# Minibinder variants against a bacterial tautomerase

The starting design was a helical minibinder of 75 residues, modelled against a largely loop-built surface of a bacterial tautomerase.

Target sequence: MPYLQLDTPFTHSVDAKRHLAKRLGEIYSVEMASNVNRLTVAIRELGEGGCWRCGDGEPYPAGILMCDIRIGRSAEKREALAWKLVAACQEILGFTKDNLNLEFTQHAGDEMFHTRYGGLSDEWREGEPDAFDTLAPSPDR

Starting binder: QTLLEAHDDLKDKLKEAGYNTQLADTIYRLKVKVRNGGELTDSEKSQMEAAKAELEAIAAKNQDIKDAYEELMSQ

Co-folded model of the target and the binder:
């Protein structure tokens, strides 16, 4: 189950954060051919002085978007995704080209656990069926 | 995104002239926050006022920066 974590030293409205989470889910679903119900987005406001880019001179306030995903997609797919995720953060939360970085972490399929949809996952493969496409969601959503 | 494009233009001109580009980052971020329905904190209001004052002083001395600043503020 992909997990996107934004660490930000800035303060953002709940509505802007909700908008970003929705937009990131849409981007990820399209770019990675994944059911959007698999994605979790956390936005962690660390507070003033909580997150810095070290820089060549003085450190400056900056965020980082950590993308924890199942291994198997090419570097080209991951880069295309990264550009679109960063652009969404720029447009919705006011990050710029100099104050947001993105990092991937990649893990095996059996390092994902789906409480509702079948336990541990298999390894990724091109054209795999998505169990979320065939399972009914919880009625208490 | 017209606001982001205006921001990038101002930032490039500030960099070419050797000025602090973080002033533009602050203005852009806070403009986006307000555009998306957020309220600025007292600290953020002070940051915006300080960044504007410094950029306006720079703009008085550099026409390319002035034009880019005015475009950003018009967005």
């Amino acid at each position: 189950m992909p997990y996107l974590q934004l660490d930000t030293p800035f303060t953002h409205s709940v509505d802007a954060k909700r908008h970003l989470a929705k937009r990131l889910g849409e981007i990820y679903s399209v770019e990675m051919a994944s059911n959007v119900n698999r994605l979790t987005v956390a936005i962690r406001e660390l507070g003033e002085g909580g997150c810095w880019r070290c820089g060549d001179g003085e450190p400056y306030p900056a965020g980082i978007l950590m993308c924890d995903i199942r291994i198997g997609r090419s570097a080209e797919k991951r880069e295309a995704l990264a550009w679109k995720l960063v652009a969404a953060c720029q447009e919705i939360l006011g990050f710029t080209k100099d104050n947001l970085n993105l990092e991937f972490t990649q893990h095996a399929g059996d390092e994902m656990f789906h409480t509702r949809y079948g336990g541990l996952s298999d390894e990724w493969r091109e054209g795999e069926p998505d169990a979320f496409d065939t399972l009914a969601p919880s009625p208490d959503r | 995104q017209t606001l982001l494009e205006a921001h990038d233009d101002l930032k490039d001109k500030l960099k070419e002239a050797g000025y602090n580009t973080q002033l533009a980052d602050t203005i852009y971020r806070l403009k986006v926050k307000v555009r998306n329905g957020g309220e600025l904190t007292d600290s953020e209001k002070s940051q915006m006022e300080a960044a504007k004052a410094e950029l306006e002083a720079i703009a008085a001395k550099n026409q390319d920066i002035k034009d880019a600043y005015e475009e950003l503020m018009s967005q």

The binder's second helix supplied most of the interface, with Asp25, Tyr28, Arg29, Val32, Lys33 and Asn36 facing target Phe10, Thr11 and the stretch from Gln90 to Asp98. On its first helix, His7, Lys11 and Asp12 reached target Thr96, Lys97 and Asp98, while Gln22, in a binder loop, rested on target Tyr60.

All structures and binding effects described here were predicted by computation, not measured in a laboratory. Each candidate was made from, and compared with, the best design up to that point, called the template.

## Candidate 1

Following edits of lysine 11 to isoleucine and glycine 38 to glutamate, the binder was predicted to bind more tightly. Its Lys11 had hydrogen-bonded to target Thr96 and formed a salt bridge with Asp98, which isoleucine only grazed, but binder Lys15 and Thr21 now engaged that aspartate. Binder Glu38 gave a previously unengaged loop position a hold on target His12 and Ser13, including a hydrogen bond to the Ser13 backbone. Either edit could have driven the gain, and both entered the template.

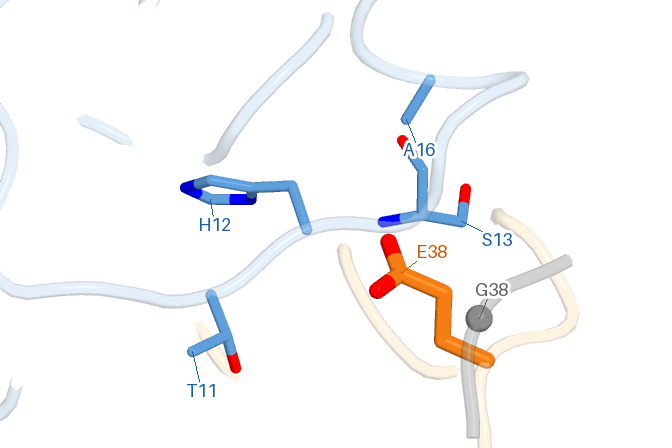
Glycine 38 to glutamate, with the old residue in gray, the new side chain in orange and target Thr11, His12, Ser13 and Ala16 in blue. Only one of the repeated predictions is pictured each time, with dashes for its possible hydrogen bonds; the description keeps to bonds found in a majority of the models.

## Candidate 2

Summed up briefly, the prediction for asparagine 36 to valine with serine 43 to tyrosine was much worse. No reliable pose emerged. Binder Asn36 had hydrogen-bonded to the backbone of target Ile92, which a valine side chain cannot do, while Ser43, on the third helix, had only brushed target Glu48. The lost bond or the added bulk could have been responsible.

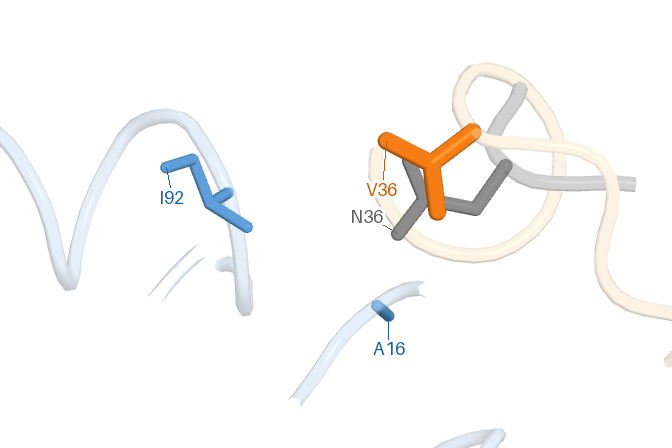
Asparagine 36 to valine, shown with target Ala16 and Ile92.

## Candidate 3

Modelling estimated that glutamine 22 to valine with arginine 29 to methionine greatly diminished binding. In the template, binder Gln22 lay against target Tyr60, and binder Arg29 against target Phe10 and Gly94. Although hydrophobic replacements might seem suited to such packing, the candidate could not be placed with confidence, and the two effects could not be separated.

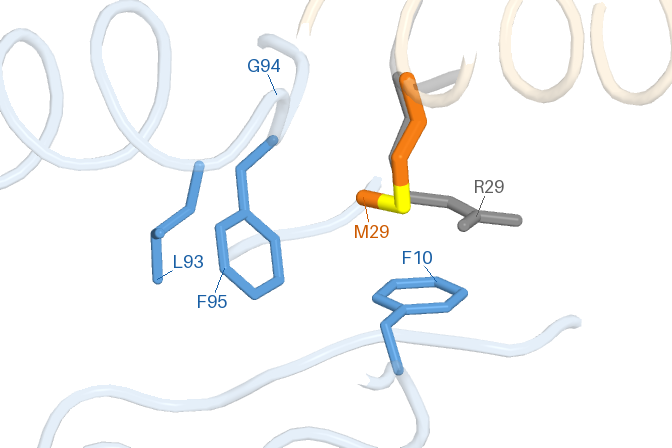
Arginine 29 to methionine, shown with target Phe10, Leu93, Gly94 and Phe95.

## Candidate 4

Next came arginine 29 to alanine, which was predicted to hurt binding badly. Its bound position was uncertain, but a lone methyl group probably could not fill the space that arginine occupied against target Phe10 and Gly94. The edit also removed a positive charge. This time the loss belonged to binder position 29 alone.

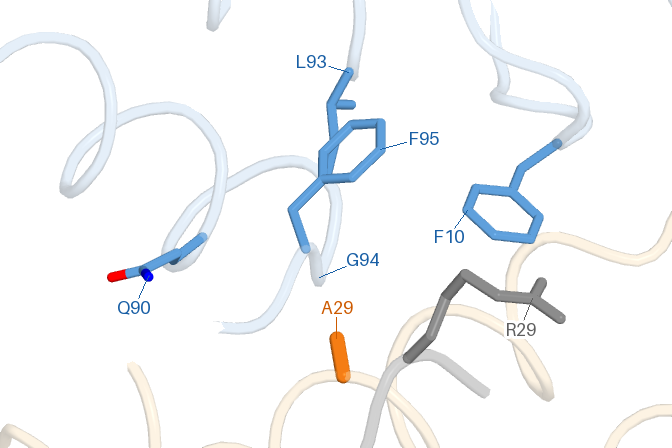
Arginine 29 to alanine, shown with target Phe10, Gln90 and Gly94.

## Candidate 5

The variant with aspartate 25 to threonine and glutamate 38 to tyrosine was expected to bind far less tightly than the template. It had no dependable pose. Binder Asp25 had hydrogen-bonded to target Thr96 while sitting near the like charge of Asp98. Any relief from removing that charge may have been outweighed by threonine's branched shape, which helices tend to disfavor, or by losing glutamate's hold on target His12 and Ser13.

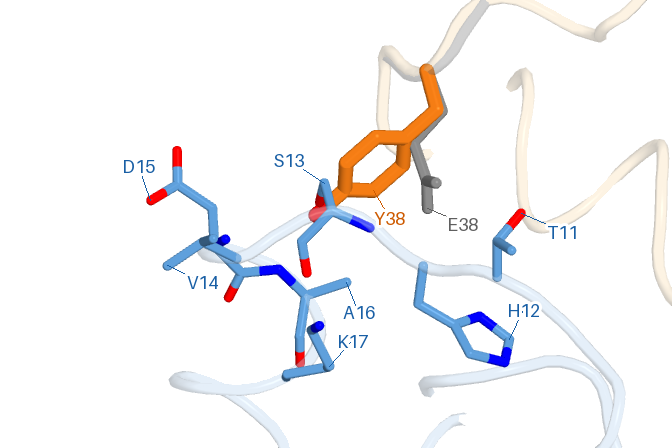
Glutamate 38 to tyrosine, laid onto the template's pose beside target Thr11 through Lys17.

## Candidate 6

With lysine 33 changed to asparagine, modelled binding appeared sharply diminished. Binder Lys33 had reached from the second helix to hydrogen-bond with both the backbone and side chain of target Thr11. Asparagine can also donate hydrogen bonds, but is uncharged and may have been too short. No trustworthy structure was available to check this.

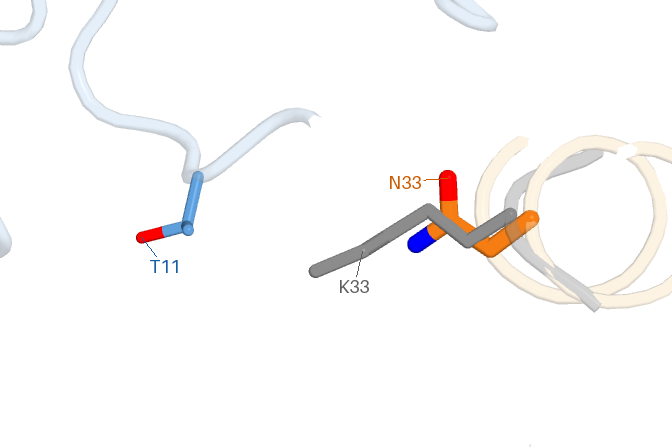
Lysine 33 to asparagine, shown with target Thr11.

## Candidate 7

After edits of aspartate 12 to threonine and lysine 33 to phenylalanine, the binder was predicted to bind much less tightly. Its placement was unresolved. Binder Asp12 had no steady contact in this template, so suspicion fell on phenylalanine, whose ring cannot replace lysine's hydrogen bonds to target Thr11. That reading agreed with candidate 6, without clearing the threonine.

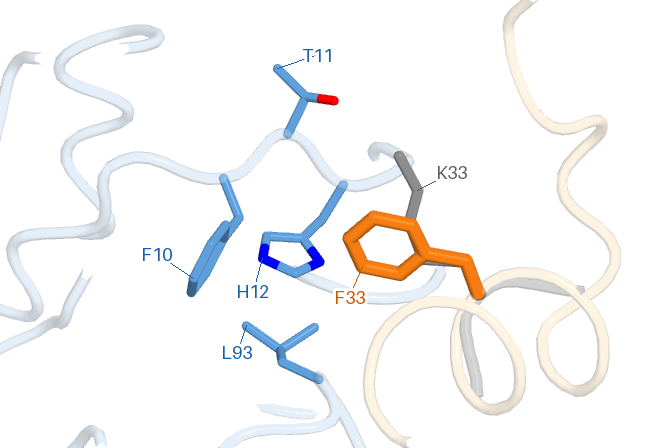
Lysine 33 to phenylalanine, laid onto the template's pose beside target Phe10, Thr11, His12 and Leu93.

## Candidate 8

For aspartate 8 to tryptophan with glutamate 38 to tryptophan, the computed verdict was far worse. Binder Asp8 had only skimmed target Lys97, whereas binder Glu38 had bonded to the backbone of target Ser13. Replacing both acids with large rings gave no convincing complex, perhaps through crowding or the loss of that polar anchor.

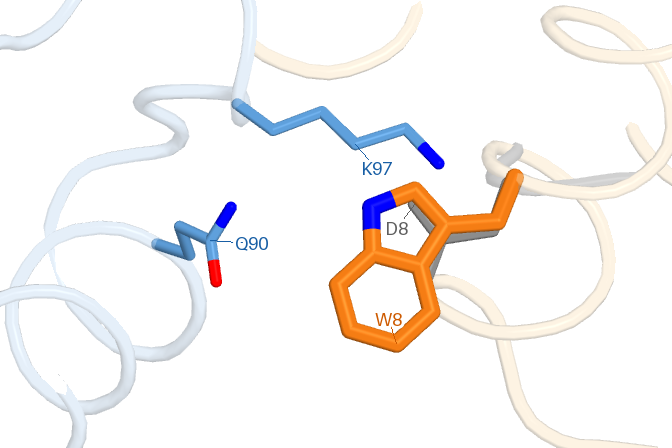
Aspartate 8 to tryptophan, laid onto the template's pose beside target Gln90 and Lys97.

## Candidate 9

Calculations indicated that tyrosine 28 to leucine weakened binding severely. From the binder's second helix, Tyr28 had covered target Gly94 and Thr96 and hydrogen-bonded to the backbone of Gln90. Leucine made only glancing contact with target Gly94, Phe95 and Thr96. Binder Thr21 and Lys33 also lost hydrogen bonds to target Asp98 and Thr11, respectively, suggesting that the tyrosine helped seat the wider interface.

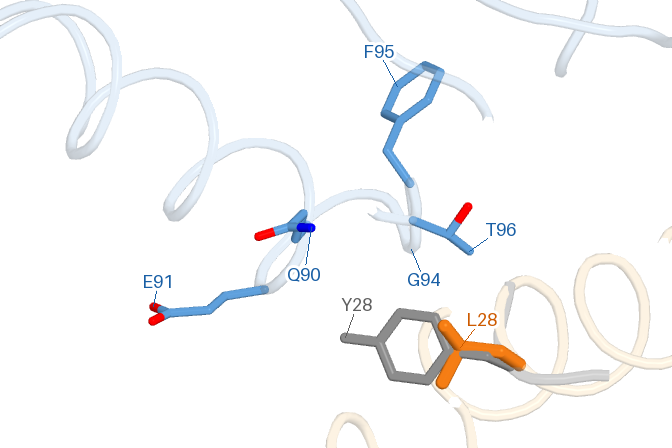
Tyrosine 28 to leucine, shown with target Gln90, Gly94, Phe95 and Thr96.

## Candidate 10

This candidate paired tyrosine 28 to tryptophan with asparagine 36 to leucine. Together they did great harm to predicted binding, leaving no credible pose. The original side chains had hydrogen-bonded to the target backbone at Gln90 and Ile92. Tryptophan places its donor differently from tyrosine, and leucine's side chain has none, so both bonds may have failed.

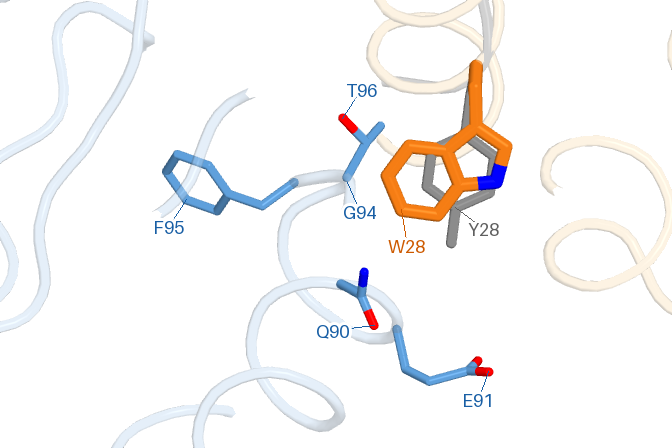
Tyrosine 28 to tryptophan, laid onto the template's pose beside target Gln90, Gly94 and Thr96.

## Candidate 11

The variant carrying leucine 4 to glycine and lysine 15 to asparagine was expected to bind much more weakly than the template. It could not be reliably positioned. Both edits removed side chains through which the first helix met the target: Leu4 had leaned on target Gln90, and Lys15 had formed a salt bridge with target Asp98. Glycine may also have loosened the helix itself.

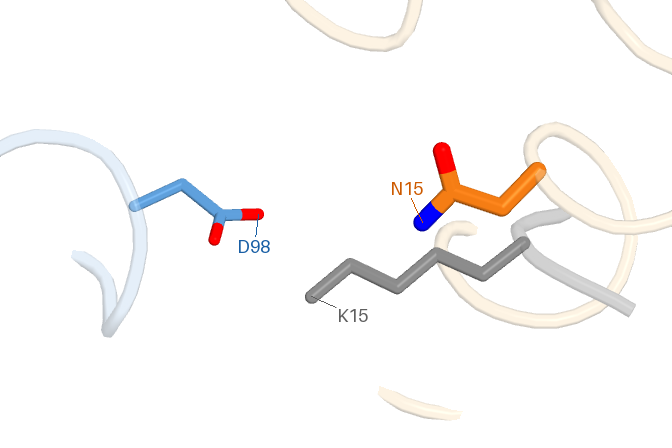
Lysine 15 to asparagine, shown with target Asp98.

## Candidate 12

In the presence of lysine 15 to tyrosine and tyrosine 28 to histidine, computed binding appeared diminished. Binder Tyr15 found no lasting contact to replace the salt bridge with target Asp98. Binder His28 kept a ring against target Gly94 and Thr96 but lost the bond to the Gln90 backbone. New packing of binder Ile11 on target Lys97, and of binder Asp25 on target Asp98, apparently did not compensate.

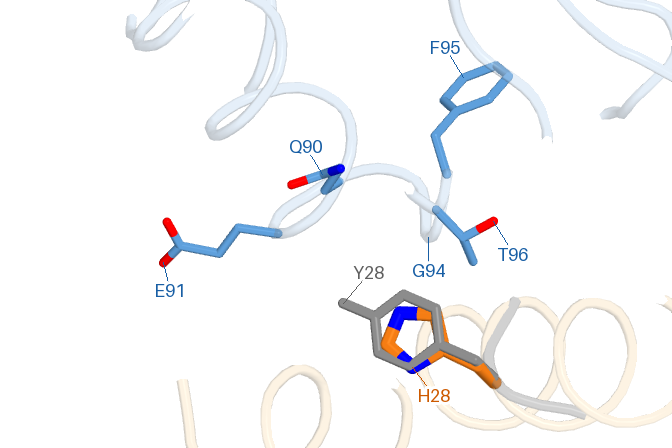
Tyrosine 28 to histidine, shown with target Gln90, Gly94 and Thr96.

## Candidate 13

Following edits of leucine 23 to alanine and aspartate 25 to serine, the binder was predicted to hold the target more tightly. Its Ser25 kept the hydrogen bond to target Thr96 without placing a negative charge beside Asp98, and its Ile11 settled against target Lys97. Binder position 23 had no steady contact before or after. Reduced repulsion was therefore a plausible explanation, although neither edit was tested alone. Both joined the template.

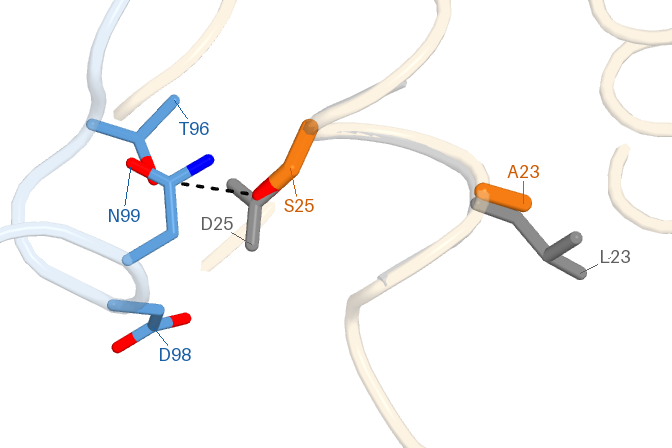
Aspartate 25 to serine and leucine 23 to alanine, shown with target Thr96, Asp98 and Asn99.

## Candidate 14

In a word, the predicted effect of isoleucine 65 to valine was neutral. Neither side chain made lasting contact with the target from this position on the binder's fourth helix, so trimming one methyl group presumably mattered little. The template kept isoleucine.

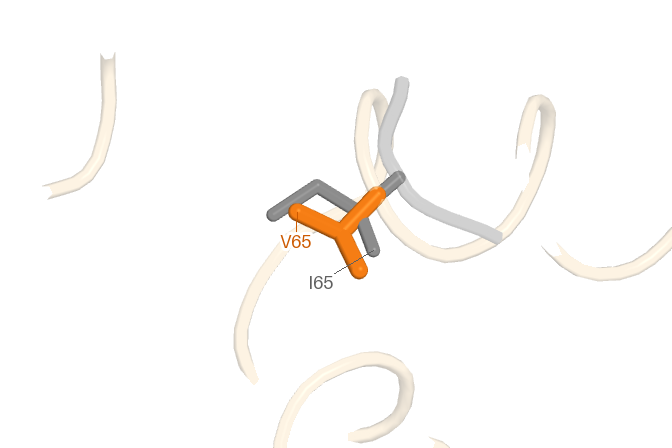
Isoleucine 65 to valine, with no target residue near enough to be drawn.

## Candidate 15

Modelling estimated that isoleucine 11 to arginine with serine 25 to glutamate greatly reduced binding. Binder Arg11 gained a salt bridge with target Asp98 but approached the positive charge of Lys97. Binder Glu25 touched target Thr96 without hydrogen-bonding to it and put an acid back beside Asp98. Binder Thr21, Val32 and Lys33 lost contacts too. The target's adjacent, opposite charges probably made long charged side chains hard to accommodate at these positions.

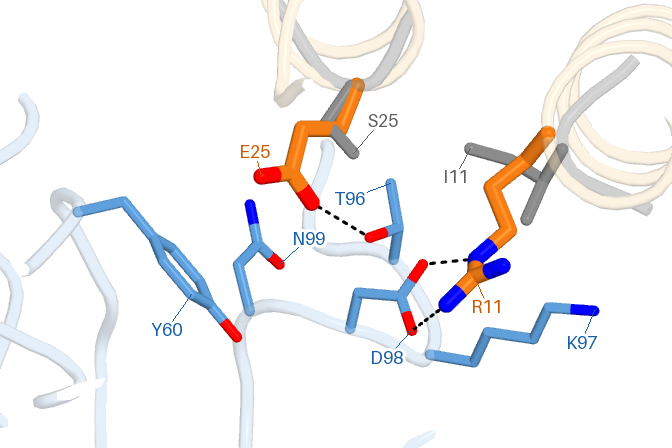
Serine 25 to glutamate and isoleucine 11 to arginine, shown with target Thr96, Lys97 and Asp98.

## Candidate 16

The next edit was glutamate 38 to leucine, and it hurt predicted binding severely. Leucine still lay against target His12 and Ser13 but could not hydrogen-bond to the Ser13 backbone. Binder Lys33 also lost its bonds to target Thr11, and binder Thr21 its bond to target Asp98. Packing alone seemed insufficient at this loop position, consistent with the candidates that carried tyrosine or tryptophan there.

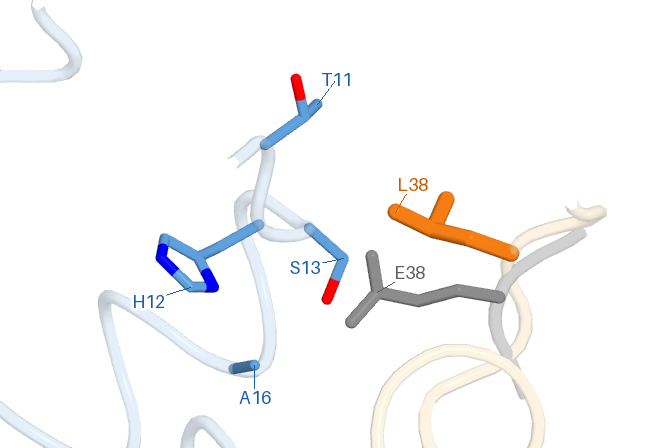
Glutamate 38 to leucine, shown with target Thr11, His12, Ser13 and Ala16.

## Candidate 17

The arginine 29 to lysine variant was expected to bind far less tightly than the template. Despite keeping the positive charge, it gave no well-defined pose. Alongside the alanine and methionine candidates, this suggested that the site at target Phe10 and Gly94 needed arginine's reach or its flat guanidinium group.

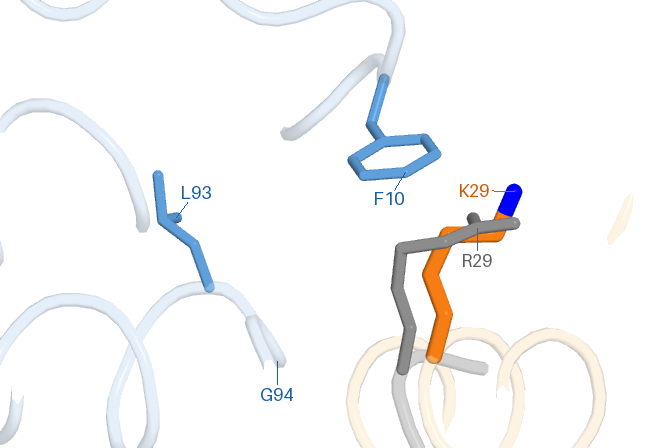
Arginine 29 to lysine, shown with target Phe10, Leu93 and Gly94.

## Candidate 18

With histidine 7 changed to alanine, modelled binding appeared greatly enhanced. His7, on the binder's first helix, had rested on target Thr96, whereas alanine made no steady contact. Binder Asp8, Ile11 and Tyr28 gained packing on target Lys97, Thr96 and Phe95, respectively, although binder Thr21 lost its bond to target Asp98. Removing the ring may have let neighboring side chains fit more closely. The edit was kept.

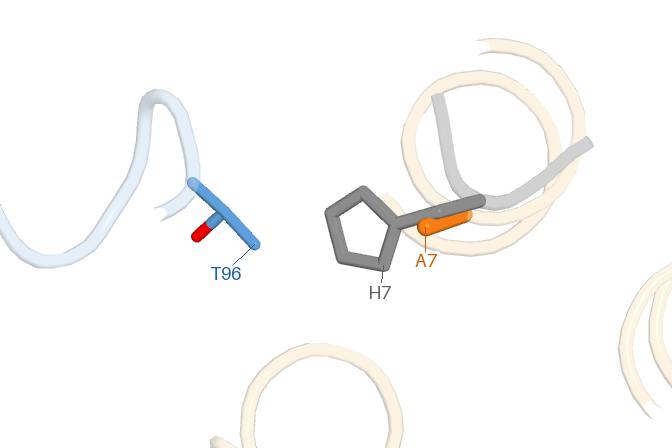
Histidine 7 to alanine, shown with target Thr96.

## The final design and what the target favored

Candidate 18 was the best design overall, with a confidently modelled interface and far better predicted binding than the start. It carried histidine 7 to alanine, lysine 11 to isoleucine, leucine 23 to alanine, aspartate 25 to serine and glycine 38 to glutamate.

Final binder: QTLLEAADDLIDKLKEAGYNTQAASTIYRLKVKVRNGEELTDSEKSQMEAAKAELEAIAAKNQDIKDAYEELMSQ

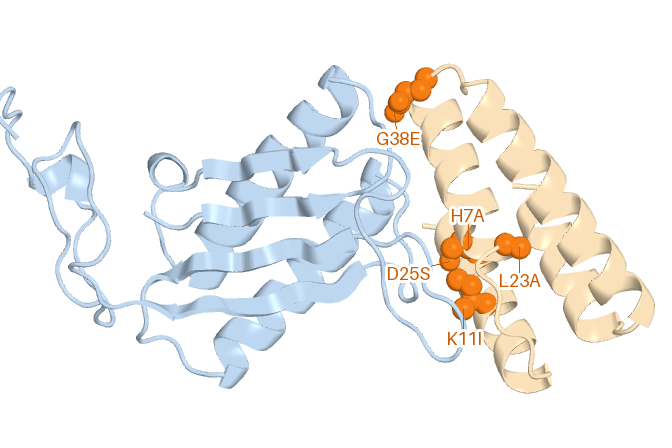
The whole final complex, with the target in pale blue, the binder in pale orange and side chains that differ from the start as orange spheres.

The predictions favored a binder whose side chains hydrogen-bonded to the target's exposed backbone. Binder Tyr28, Lys33, Arg35, Asn36 and Glu38 did so at target Gln90, Thr11, Glu91, Ile92 and Ser13, respectively, while binder Arg29 and Val32 packed around target Gly94. Single edits gave the clearest support for a hydroxyl-bearing ring at binder position 28, arginine at 29, a long donor at 33 and a polar partner such as glutamate at 38.

Near target Thr96, Lys97 and Asp98, the predictions favored a small residue at binder position 7. Paired edits also pointed to a hydrophobic side chain at 11, a small neutral hydrogen-bonding one at 25 and a positive charge at 15. They argued against placing like charges beside target Lys97 or Asp98, trading backbone hydrogen bonds for hydrophobic bulk, and replacing binder Arg29, even with lysine.